# Computational substitution analysis of a nanobody against GH15401 from Drosophila grimshawi

The target is GH15401, a protein from the fruit fly Drosophila grimshawi; the chain shown may be one domain of it. The binder is a nanobody, a single antibody domain that usually contacts its target through three loops, CDR1 to CDR3. Residues are numbered sequentially along each chain shown.

Target sequence: MHARCMSTTGLSEELMNEAHKGKLPSDQTFKCFLHCMFDMFGLVDHNNDMHLDSLLEVLPPEIHPNIKKLADACDMKKGADGCDTVYQAVLCYLETDGAFIADAMNDLLG

Starting nanobody sequence: DVQLQASGGGSVQAGGSLRLSCVASQNIDDKWPKGWYRQVPGSQRERVALIVRRFIYLAGSVEGRFTISRDNAKNSIYLQMNNLKPEDSAVYYCRAKLSSEYWGQGTQVTVSS

The two are predicted to dock like this:
């Protein structure tokens, strides 16, 4: 999953290593890597609209309040393009519920 | 209630450096997002830097020039600003997001060409 999205977007191993260490790059390839990952999970559609609420169908009810809070705060955010839209959403998630999201980011980045 | 006190702003020439400090009135666990934002009159606040646990974000316009860090023993976060440019001129605010959102009072940074 990571390798596929790295190949598709051209994200370098150097930038991915920095992201694993916690330094979130602003490079377009990293933004598009996130878009690729979100697209594979069905969290962004072909119009680049965010659908974080789609997670409510597959995740335990105990974390639904966290997901709803993030969707309500962040799903309407738009960036300069689809990749930037996902990137700005992730930054919004970190700002809104960073404790919850920091754990999810570990899983997303591997 | 948490109170945040920002300091370290000032006037410098382009290419110069400044270090902003934000001291919290109490310890704020690393899990709670903390960051620096800046605002020019007439514009919305712009996210400059964010730190949450090990994760760090820096705006693309400052990446490679600014560094965010924290010192939990001093209840502080910092923004090291190197190679400053006139477009970095703004009021800089620190923020911590716990259950509620807390903002510092701001510190002015002015970079002359």
């Amino acid at each position: 999953m990571h390798a596929r999205c790295m190949s598709t977007t051209g994200l370098s191993e150097e930038l991915m290593n920095e992201a694993h260490k916690g330094k979130l790059p602003s490079d377009q390839t990293f933004k598009c890597f996130l878009h690729c990952m979100f697209d594979m999970f069905g969290l962004v559609d072909h119009n680049n609209d965010m659908h974080l609420d789609s997670l409510l169908e597959v995740l335990p009810p105990e974390i639904h309040p966290n997901i709803k809070k993030l969707a309500d705060a962040c799903d309407m955010k738009k960036g300069a393009d689809g990749c930037d839209t996902v990137y700005q959403a992730v930054l919004c998630y970190l700002e809104t519920d960073g404790a919850f999201i920091a754990d999810a980011m570990n899983d997303l980045l591997g | 209630d948490v109170q945040l006190q920002a300091s370290g702003g000032g006037s410098v020439q382009a290419g110069g450096s400044l270090r902003l400090s934000c001291v919290a009135s109490q310890n704020i666990d690393d899990k709670w997002p903390k960051g620096w934002y800046r605002q020019v009159p007439g514009s919305q606040r712009e996210r400059v830097a964010l730190i949450v646990r090990r994760f760090i974000y820096l705006a693309g316009s400052v990446e490679g020039r600014f560094t965010i860090s924290r010192d939990n023993a001093k209840n502080s976060i910092y923004l090291q600003m190197n190679n400053l440019k006139p477009e970095d001129s703004a009021v800089y605010y620190c923020r911590a997001k716990l259950s509620s959102e807390y903002w510092g009072q701001g510190t002015q940074v002015t970079v002359s060409s």

The target site is mostly helical. One helical stretch offers the apolar side chains Y87, L91 and L94, the acidic E95, and the small residues G98, A99 and A102, with M105, N106 and L109 further along. Beside it lie H20 and K21, then a loop from G22 to D27.

In the starting design, CDR2 supplies much of the contact. Binder L50 packs on target E95, V52 on G98, R53 on A102, and Y57 on Y87 and L91. Binder F55 packs on target G22, A102, M105 and N106, while R54 hydrogen-bonds to the backbone of H20 and to N106. The backbone of binder I56 bonds with the backbones of target G22 and L24. From the framework, binder R47 forms a salt bridge with target E95 and a hydrogen bond to Q88, Y37 also bonds to E95, and E63 bonds to S26. In CDR1, K31 pairs backbone to backbone with target A99, and P33 packs on E95 and G98. In CDR3, binder K97 sits near target K69, a like charge.

All structures and outcomes here are computed, not measured: a model's judgment of each interface, rather than an assay, decides how a variant fares. Each variant is compared with the working design, the best predicted so far.

## K31A, L50K and Y57A

Predicted affinity falls sharply for this triple variant, and the working design stays as it is. K31 and L50 contact target A99 and E95, and Y57 covers Y87 and L91. The variant has no reliable modelled pose, so its new contacts cannot be read. Losing apolar surface at positions 50 and 57 together may contribute, but the three effects are not separable.

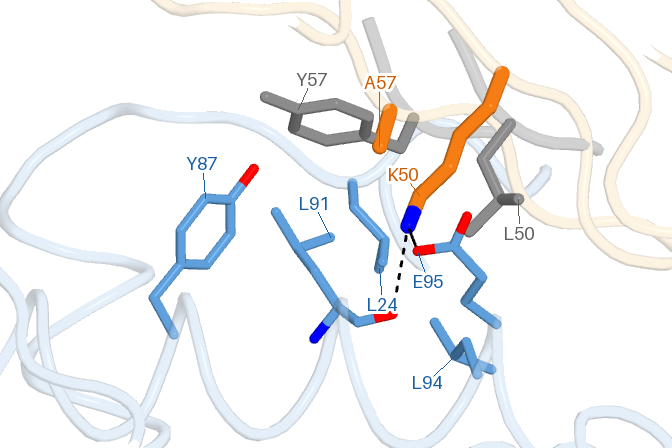
Close-up of L50K and Y57A near target Y87, L91 and E95, with the old side chains gray, the new ones orange and the target's residues blue. The close-ups each come from a single predicted structure, whose polar contacts are dashed; only those that persist from model to model count as bonds in the text.

## Y57R and R95W

This pair is predicted to be strongly deleterious and is not adopted. Y57 in CDR2 packs on target Y87 and L91, whereas R95 in CDR3 only grazes E95. The model does not place the variant with confidence. Arginine's charge may suit the apolar L91 poorly, though R95W could also contribute.

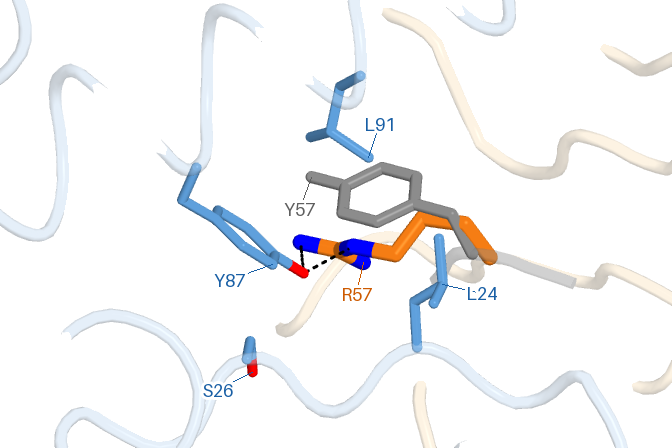
Close-up of Y57R, with target L24, S26, Y87 and L91 drawn.

## F55I and R95K

Together these substitutions are predicted to be neutral, so the working design is kept. F55 packs on target G22, A102, M105 and N106; I55 instead packs on L24, L94 and A102. K95 loses the slight contact that R95 has with target E95. Isoleucine is also apolar, which may be why the exchange of contacts costs little.

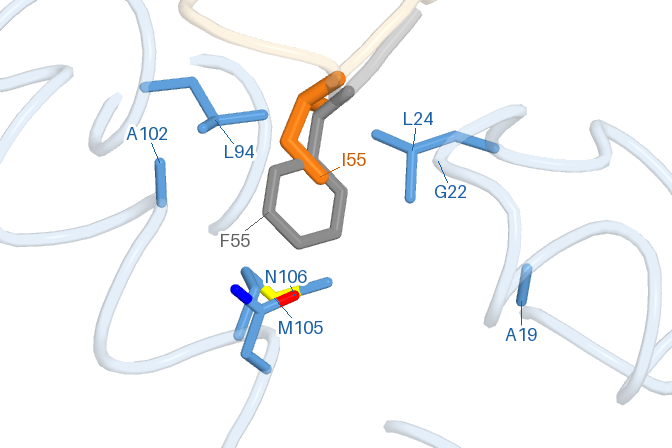
Close-up of F55I among target residues including G22, L24, L94, A102 and M105.

## V52R and R95L

The variant is predicted to be severely damaging, and neither substitution is retained. V52, in CDR2, packs on target G98, and R95 lies at the edge of E95. No dependable pose emerges. A large charged side chain may be hard to accommodate where valine meets glycine, but R95L changes at the same time.

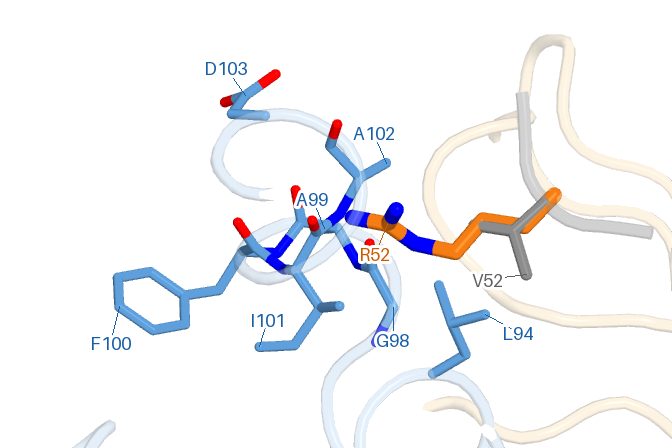
Close-up of V52R, the variant laid onto the earlier design's pose, with target L94, G98, A99 and A102 among the residues drawn.

## V52A and R54L

Predicted affinity decreases greatly, leaving the working design unchanged. V52 packs on target G98, while R54 hydrogen-bonds to the backbone of H20 and to N106. The variant's pose is too uncertain to show replacement contacts. Leucine's side chain cannot form hydrogen bonds, a likely cost at position 54, although V52A also trims apolar surface.

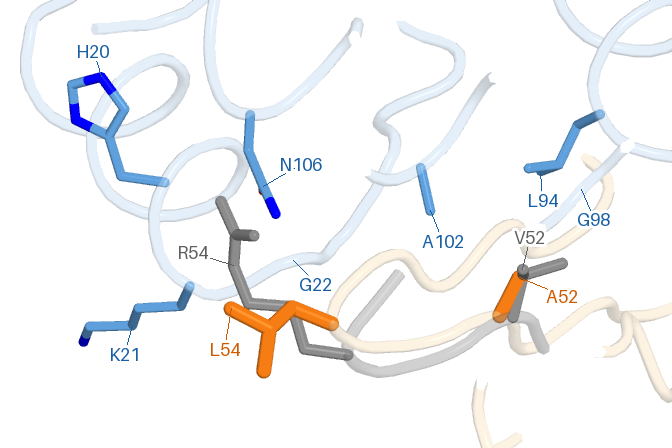
Close-up of R54L and V52A, with target H20, G22, G98 and N106 among the residues drawn.

## R54Y and L58I

This variant is predicted to be deleterious, and R54 and L58 remain. Here the pose is readable: Y54 keeps a hydrogen bond to target N106 and adds packing on K21, G22 and N106, but the bond to the backbone of H20 disappears. Residue 58 makes no steady target contact before or after. The lost bond, or the lost positive charge, may outweigh the added packing.

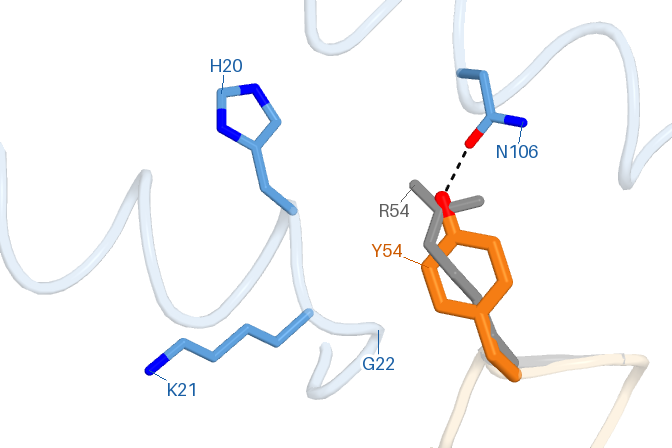
Close-up of R54Y, with target H20, K21, G22 and N106 drawn.

## F55M and Y57R

Predicted affinity drops steeply, and the pair is set aside. F55 packs on target G22, A102, M105 and N106, and Y57 on Y87 and L91. The modelled binding mode is not trustworthy enough to describe M55 or R57. Placing a charge beside L91 again offers a plausible reason, without clearing F55M.

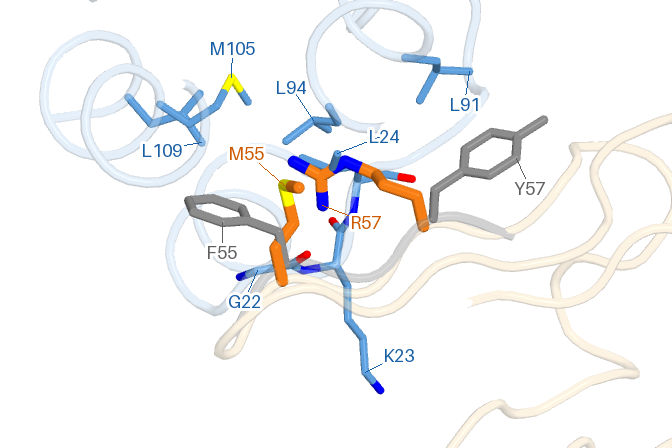
Close-up of F55M and Y57R, the variant laid onto the earlier design's pose, with target G22, L24, L91 and M105 among the residues drawn.

## R54N, Y57R and L58I

The triple is predicted to be highly damaging; the working design persists. R54 loses its arginine, which bonds to target N106 and the backbone of H20, and Y57 loses the aromatic ring resting on Y87 and L91. L58 has no steady contact to lose. The model gives no firm pose. Asparagine is shorter and uncharged, so weaker anchoring at 54 may add to the poor fit of a charge at 57.

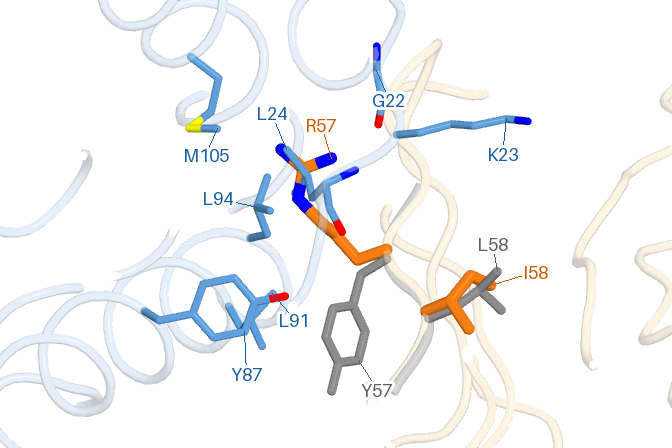
Close-up of Y57R and L58I, the variant laid onto the earlier design's pose, with target L24, Y87, L91 and L94 among the residues drawn.

## K31R and L58I

These substitutions are predicted to be tolerated but bring no gain, so they are not carried forward. R31 retains both the packing on target A99 and the backbone-to-backbone hydrogen bond with it. I58, like L58, lacks steady target contact. Both exchanges preserve the character of the side chain, which fits the neutral result.

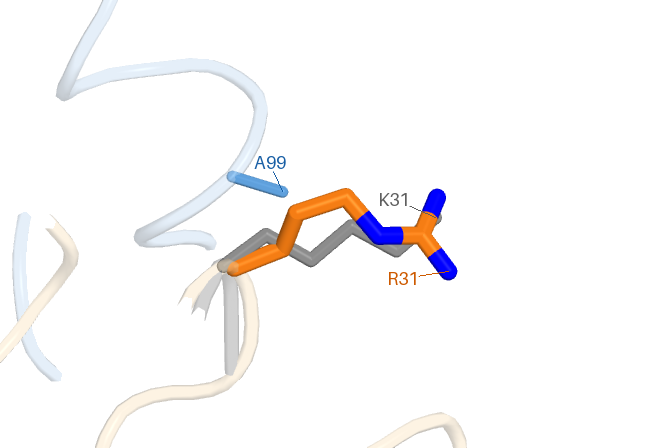
Close-up of K31R beside target A99.

## Y57R and L58F

Predicted affinity again falls sharply, and the working design is unaltered. Y57 packs on target Y87 and L91, while neighboring L58 touches nothing steadily. The interface cannot be modelled with confidence, so any contact by F58 is unknown. The charge at 57 remains a reasonable suspect, but the larger ring at 58 is not excluded.

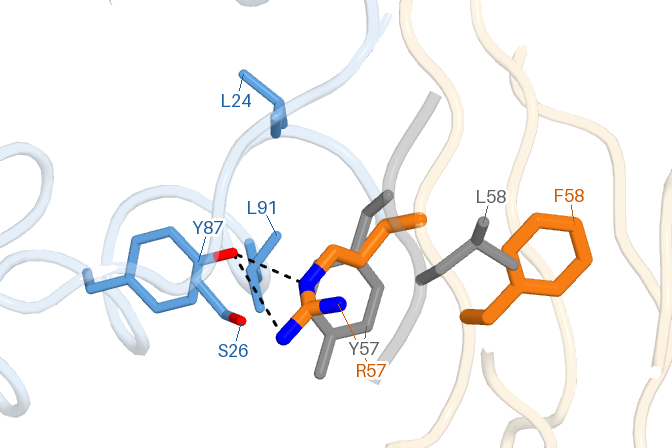
Close-up of Y57R and L58F, with target L24, S26, Y87 and L91 drawn.

## R54Y and F55L

This adjacent pair is predicted to be disadvantageous and is not kept. R54 bonds to target N106 and the backbone of H20; F55 packs on G22, A102, M105 and N106. The variant's own contacts are unresolved. Loss of arginine's charge and of phenylalanine's aromatic ring may both matter, and the result does not divide the cost.

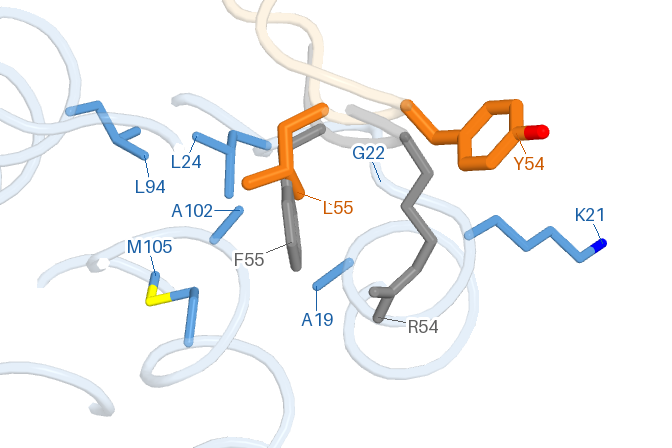
Close-up of F55L and R54Y, with target K21, G22, L94, A102 and M105 among the residues drawn.

## L50F and Y57V

Predicted affinity rises, and both substitutions enter the working design. L50 packs on target E95 alone, whereas F50 packs on L94 and E95. V57 exchanges the contact with Y87 for one with L24 and keeps L91. Binder E63 also gains packing on target S26, while R47 loses packing on E95. Phenylalanine's larger apolar surface probably helps at 50, though the benefit belongs to the pair.

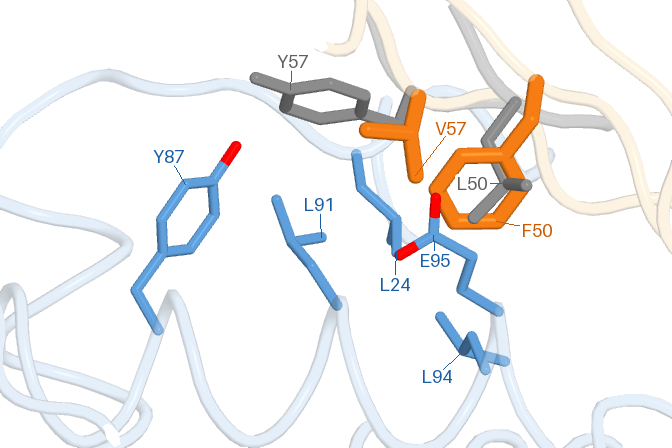
Close-up of L50F and Y57V, with target L24, Y87, L91, L94 and E95 drawn.

## F50P and F55M

The double variant is predicted to be strongly damaging, so F50 and F55 stay. F50 packs on target L94 and E95; F55 now reaches G22, L24, A102, M105 and L109. With no credible pose, the replacements' contacts are unknown. Removing two aromatic side chains at once may strip away too much apolar contact.

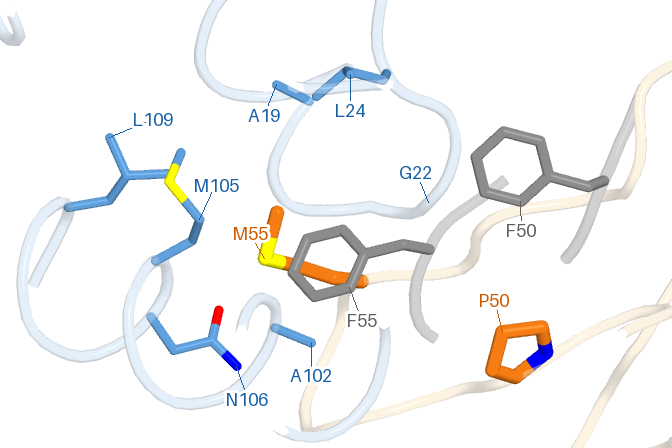
Close-up of F55M and F50P, with target G22, L24, A102, M105 and L109 among the residues drawn.

## K31L, F50L and R53W

Predicted affinity declines markedly, and none of the three is accepted. K31 packs on target A99 and shares a backbone hydrogen bond with it, F50 covers L94 and E95, and R53 packs on A102. The model cannot settle the new arrangement. Leucine at 50 gives up aromatic surface, but L31 and W53 may be equally responsible.

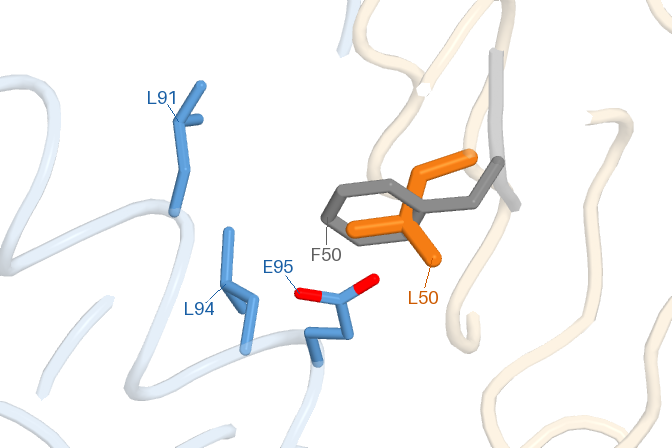
Close-up of F50L, with target L91, L94 and E95 drawn.

## K31V, R53F and L58Y

This variant is predicted to be deleterious despite several new contacts, and the working design holds. F53 packs on target G98, A99 and A102, Y58 packs on K23, and binder V52 gains L94. Against that, V31 has no steady contact with A99, and binder E63 loses its packing on S26 and its hydrogen bond to that residue's backbone. The lost polar contact may outweigh the added surface.

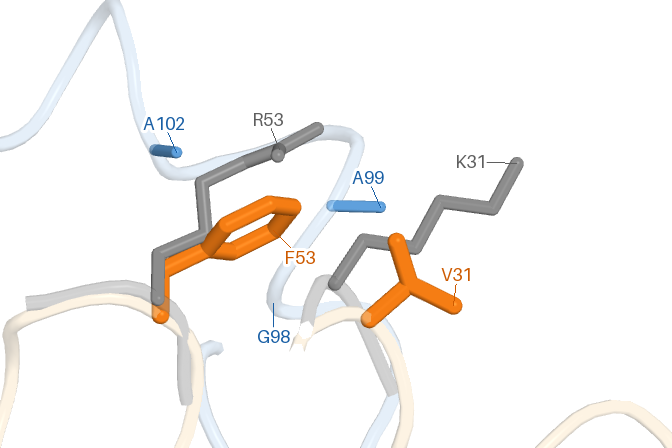
Close-up of R53F and K31V, with target G98, A99 and A102 drawn.

## K34L, R53Q and K97Q

The triple is predicted to be advantageous, and all three substitutions are carried forward. Residue 34 makes no steady contact either way. Q53 touches target A99 and A102 only lightly, where R53 packs on A102. Q97 packs on T96, while K97 barely reaches E95 and T96. Binder V52 gains L94, but E63 loses packing on S26. A neutral polar side chain may suit T96, yet these modest changes do not fully explain the gain.

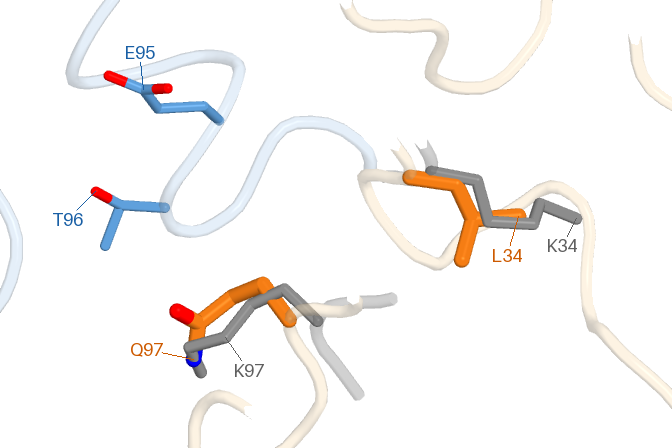
Close-up of K97Q and K34L, with target E95 and T96 drawn.

## R54L and F55Y

Predicted affinity falls heavily, and R54 and F55 are retained. Y55 keeps the packing on target G22, L24, A102 and M105 and adds hydrogen bonds to N106, including one to its backbone. L54, however, packs only on G22, losing the bonds to N106 and the backbone of H20. Binder R95 also loses a bond to the backbone of E95. Leucine's inability to replace the polar contacts at 54 is a likely factor.

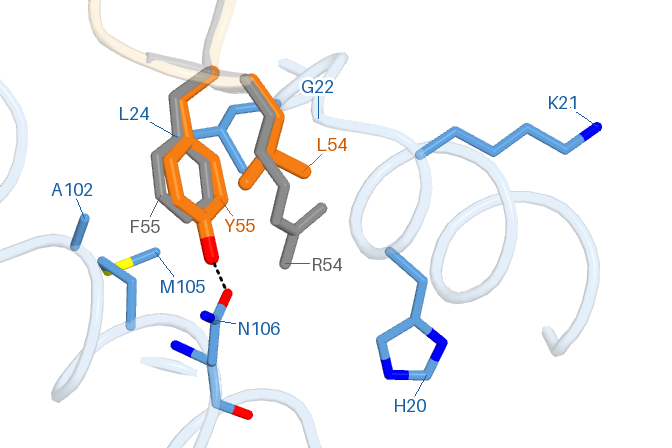
Close-up of F55Y and R54L, with target H20, G22, A102, M105 and N106 among the residues drawn.

## K31D and R54K

This pair is predicted to be beneficial and joins the working design. K54 preserves the hydrogen bonds to target N106 and the backbone of H20, and adds packing on G22. D31 packs on A99 as K31 does, and binder F55 gains L94. Lysine keeps the positive charge and bonding capacity of arginine, which may explain why it suits position 54; the contacts reveal no distinct advantage for D31.

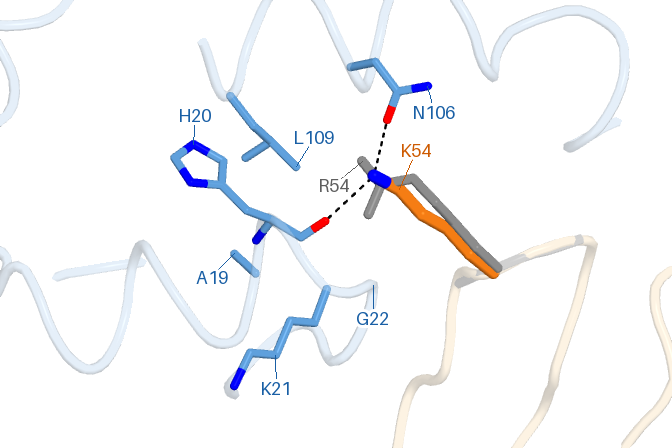
Close-up of R54K, with target H20, K21, G22 and N106 among the residues drawn.

## F50T and F55W

Predicted affinity collapses, and neither substitution is adopted. F50 packs on target L91, L94 and E95, and F55 on L24, L94, A102 and M105. The variant yields no confident arrangement. Threonine offers less apolar surface at 50, while tryptophan may be too large at 55; the data do not separate them.

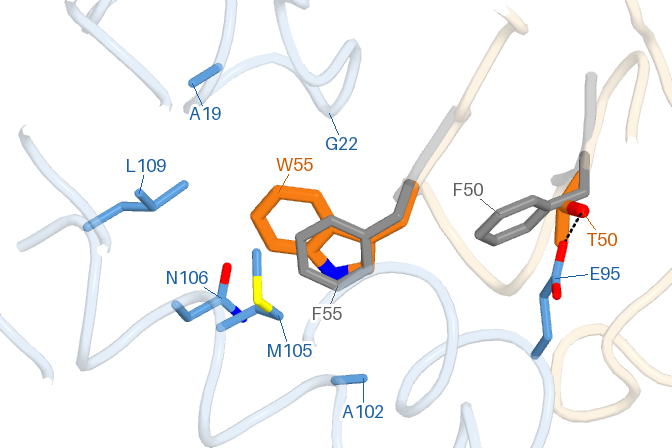
Close-up of F55W and F50T, with target G22, E95, A102 and M105 among the residues drawn.

## The final design

The best design overall is the working design established by K31D and R54K, which also carries L50F, Y57V, K34L, R53Q and K97Q. Its predicted affinity is far higher than that of the starting nanobody, and its modelled interface is confident.

Final nanobody sequence: DVQLQASGGGSVQAGGSLRLSCVASQNIDDDWPLGWYRQVPGSQRERVAFIVQKFIVLAGSVEGRFTISRDNAKNSIYLQMNNLKPEDSAVYYCRAQLSSEYWGQGTQVTVSS

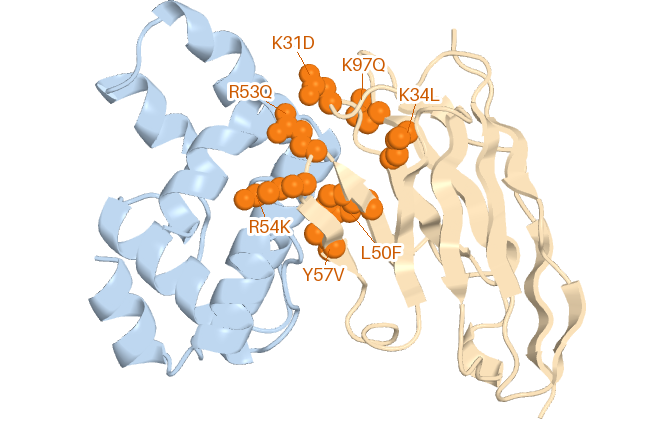
The whole final complex, with the target pale blue, the binder pale orange and the side chains that differ from the start shown as orange spheres.

## What this target wants from a binder

The predictions favor an apolar CDR2 surface against the target's helical stretch. At position 50, phenylalanine packs on L91, L94 and E95; lysine, proline, threonine and a return to leucine all occur in losing combinations. At position 57, valine works alongside F50, contacting L24 and L91. Arginine there accompanies a large predicted loss in all four of its variants, making it the clearest substitution to avoid, even though it is never tested alone. Valine at 52 packs on L94 and G98, and neither alanine nor arginine succeeds there in combination.

Position 54 favors a positively charged side chain that hydrogen-bonds to N106 and the backbone of H20. Lysine retains both contacts; leucine, tyrosine and asparagine appear only in losing variants. Next to it, phenylalanine at 55 fills an apolar site formed by L24, L94, A102 and M105. Isoleucine is tolerated with R95K, while the verdicts on leucine, methionine, tyrosine and tryptophan remain tangled with their partners.

At the edges, the predictions favor polar character. Aspartate at 31 and glutamines at 53 and 97 belong to improved variants, whereas apolar replacements at 31 and bulky aromatic ones at 53 occur only in losing ones. Their separate contributions are unknown. Position 58 has little steady contact, and isoleucine there is tolerated with K31R.

Several contacts are worth preserving although their residues are never varied: R47 with E95 and Q88, Y37 with E95, P33 against E95, the backbone of I56 with G22 and L24, and E63 with S26. E63 also lies near the like-charged D27, a possible weakness that remains untested. Overall, the predictions favor apolar packing at the center, a positive charge at 54 and polar side chains at the rim, while advising against a charge at 57.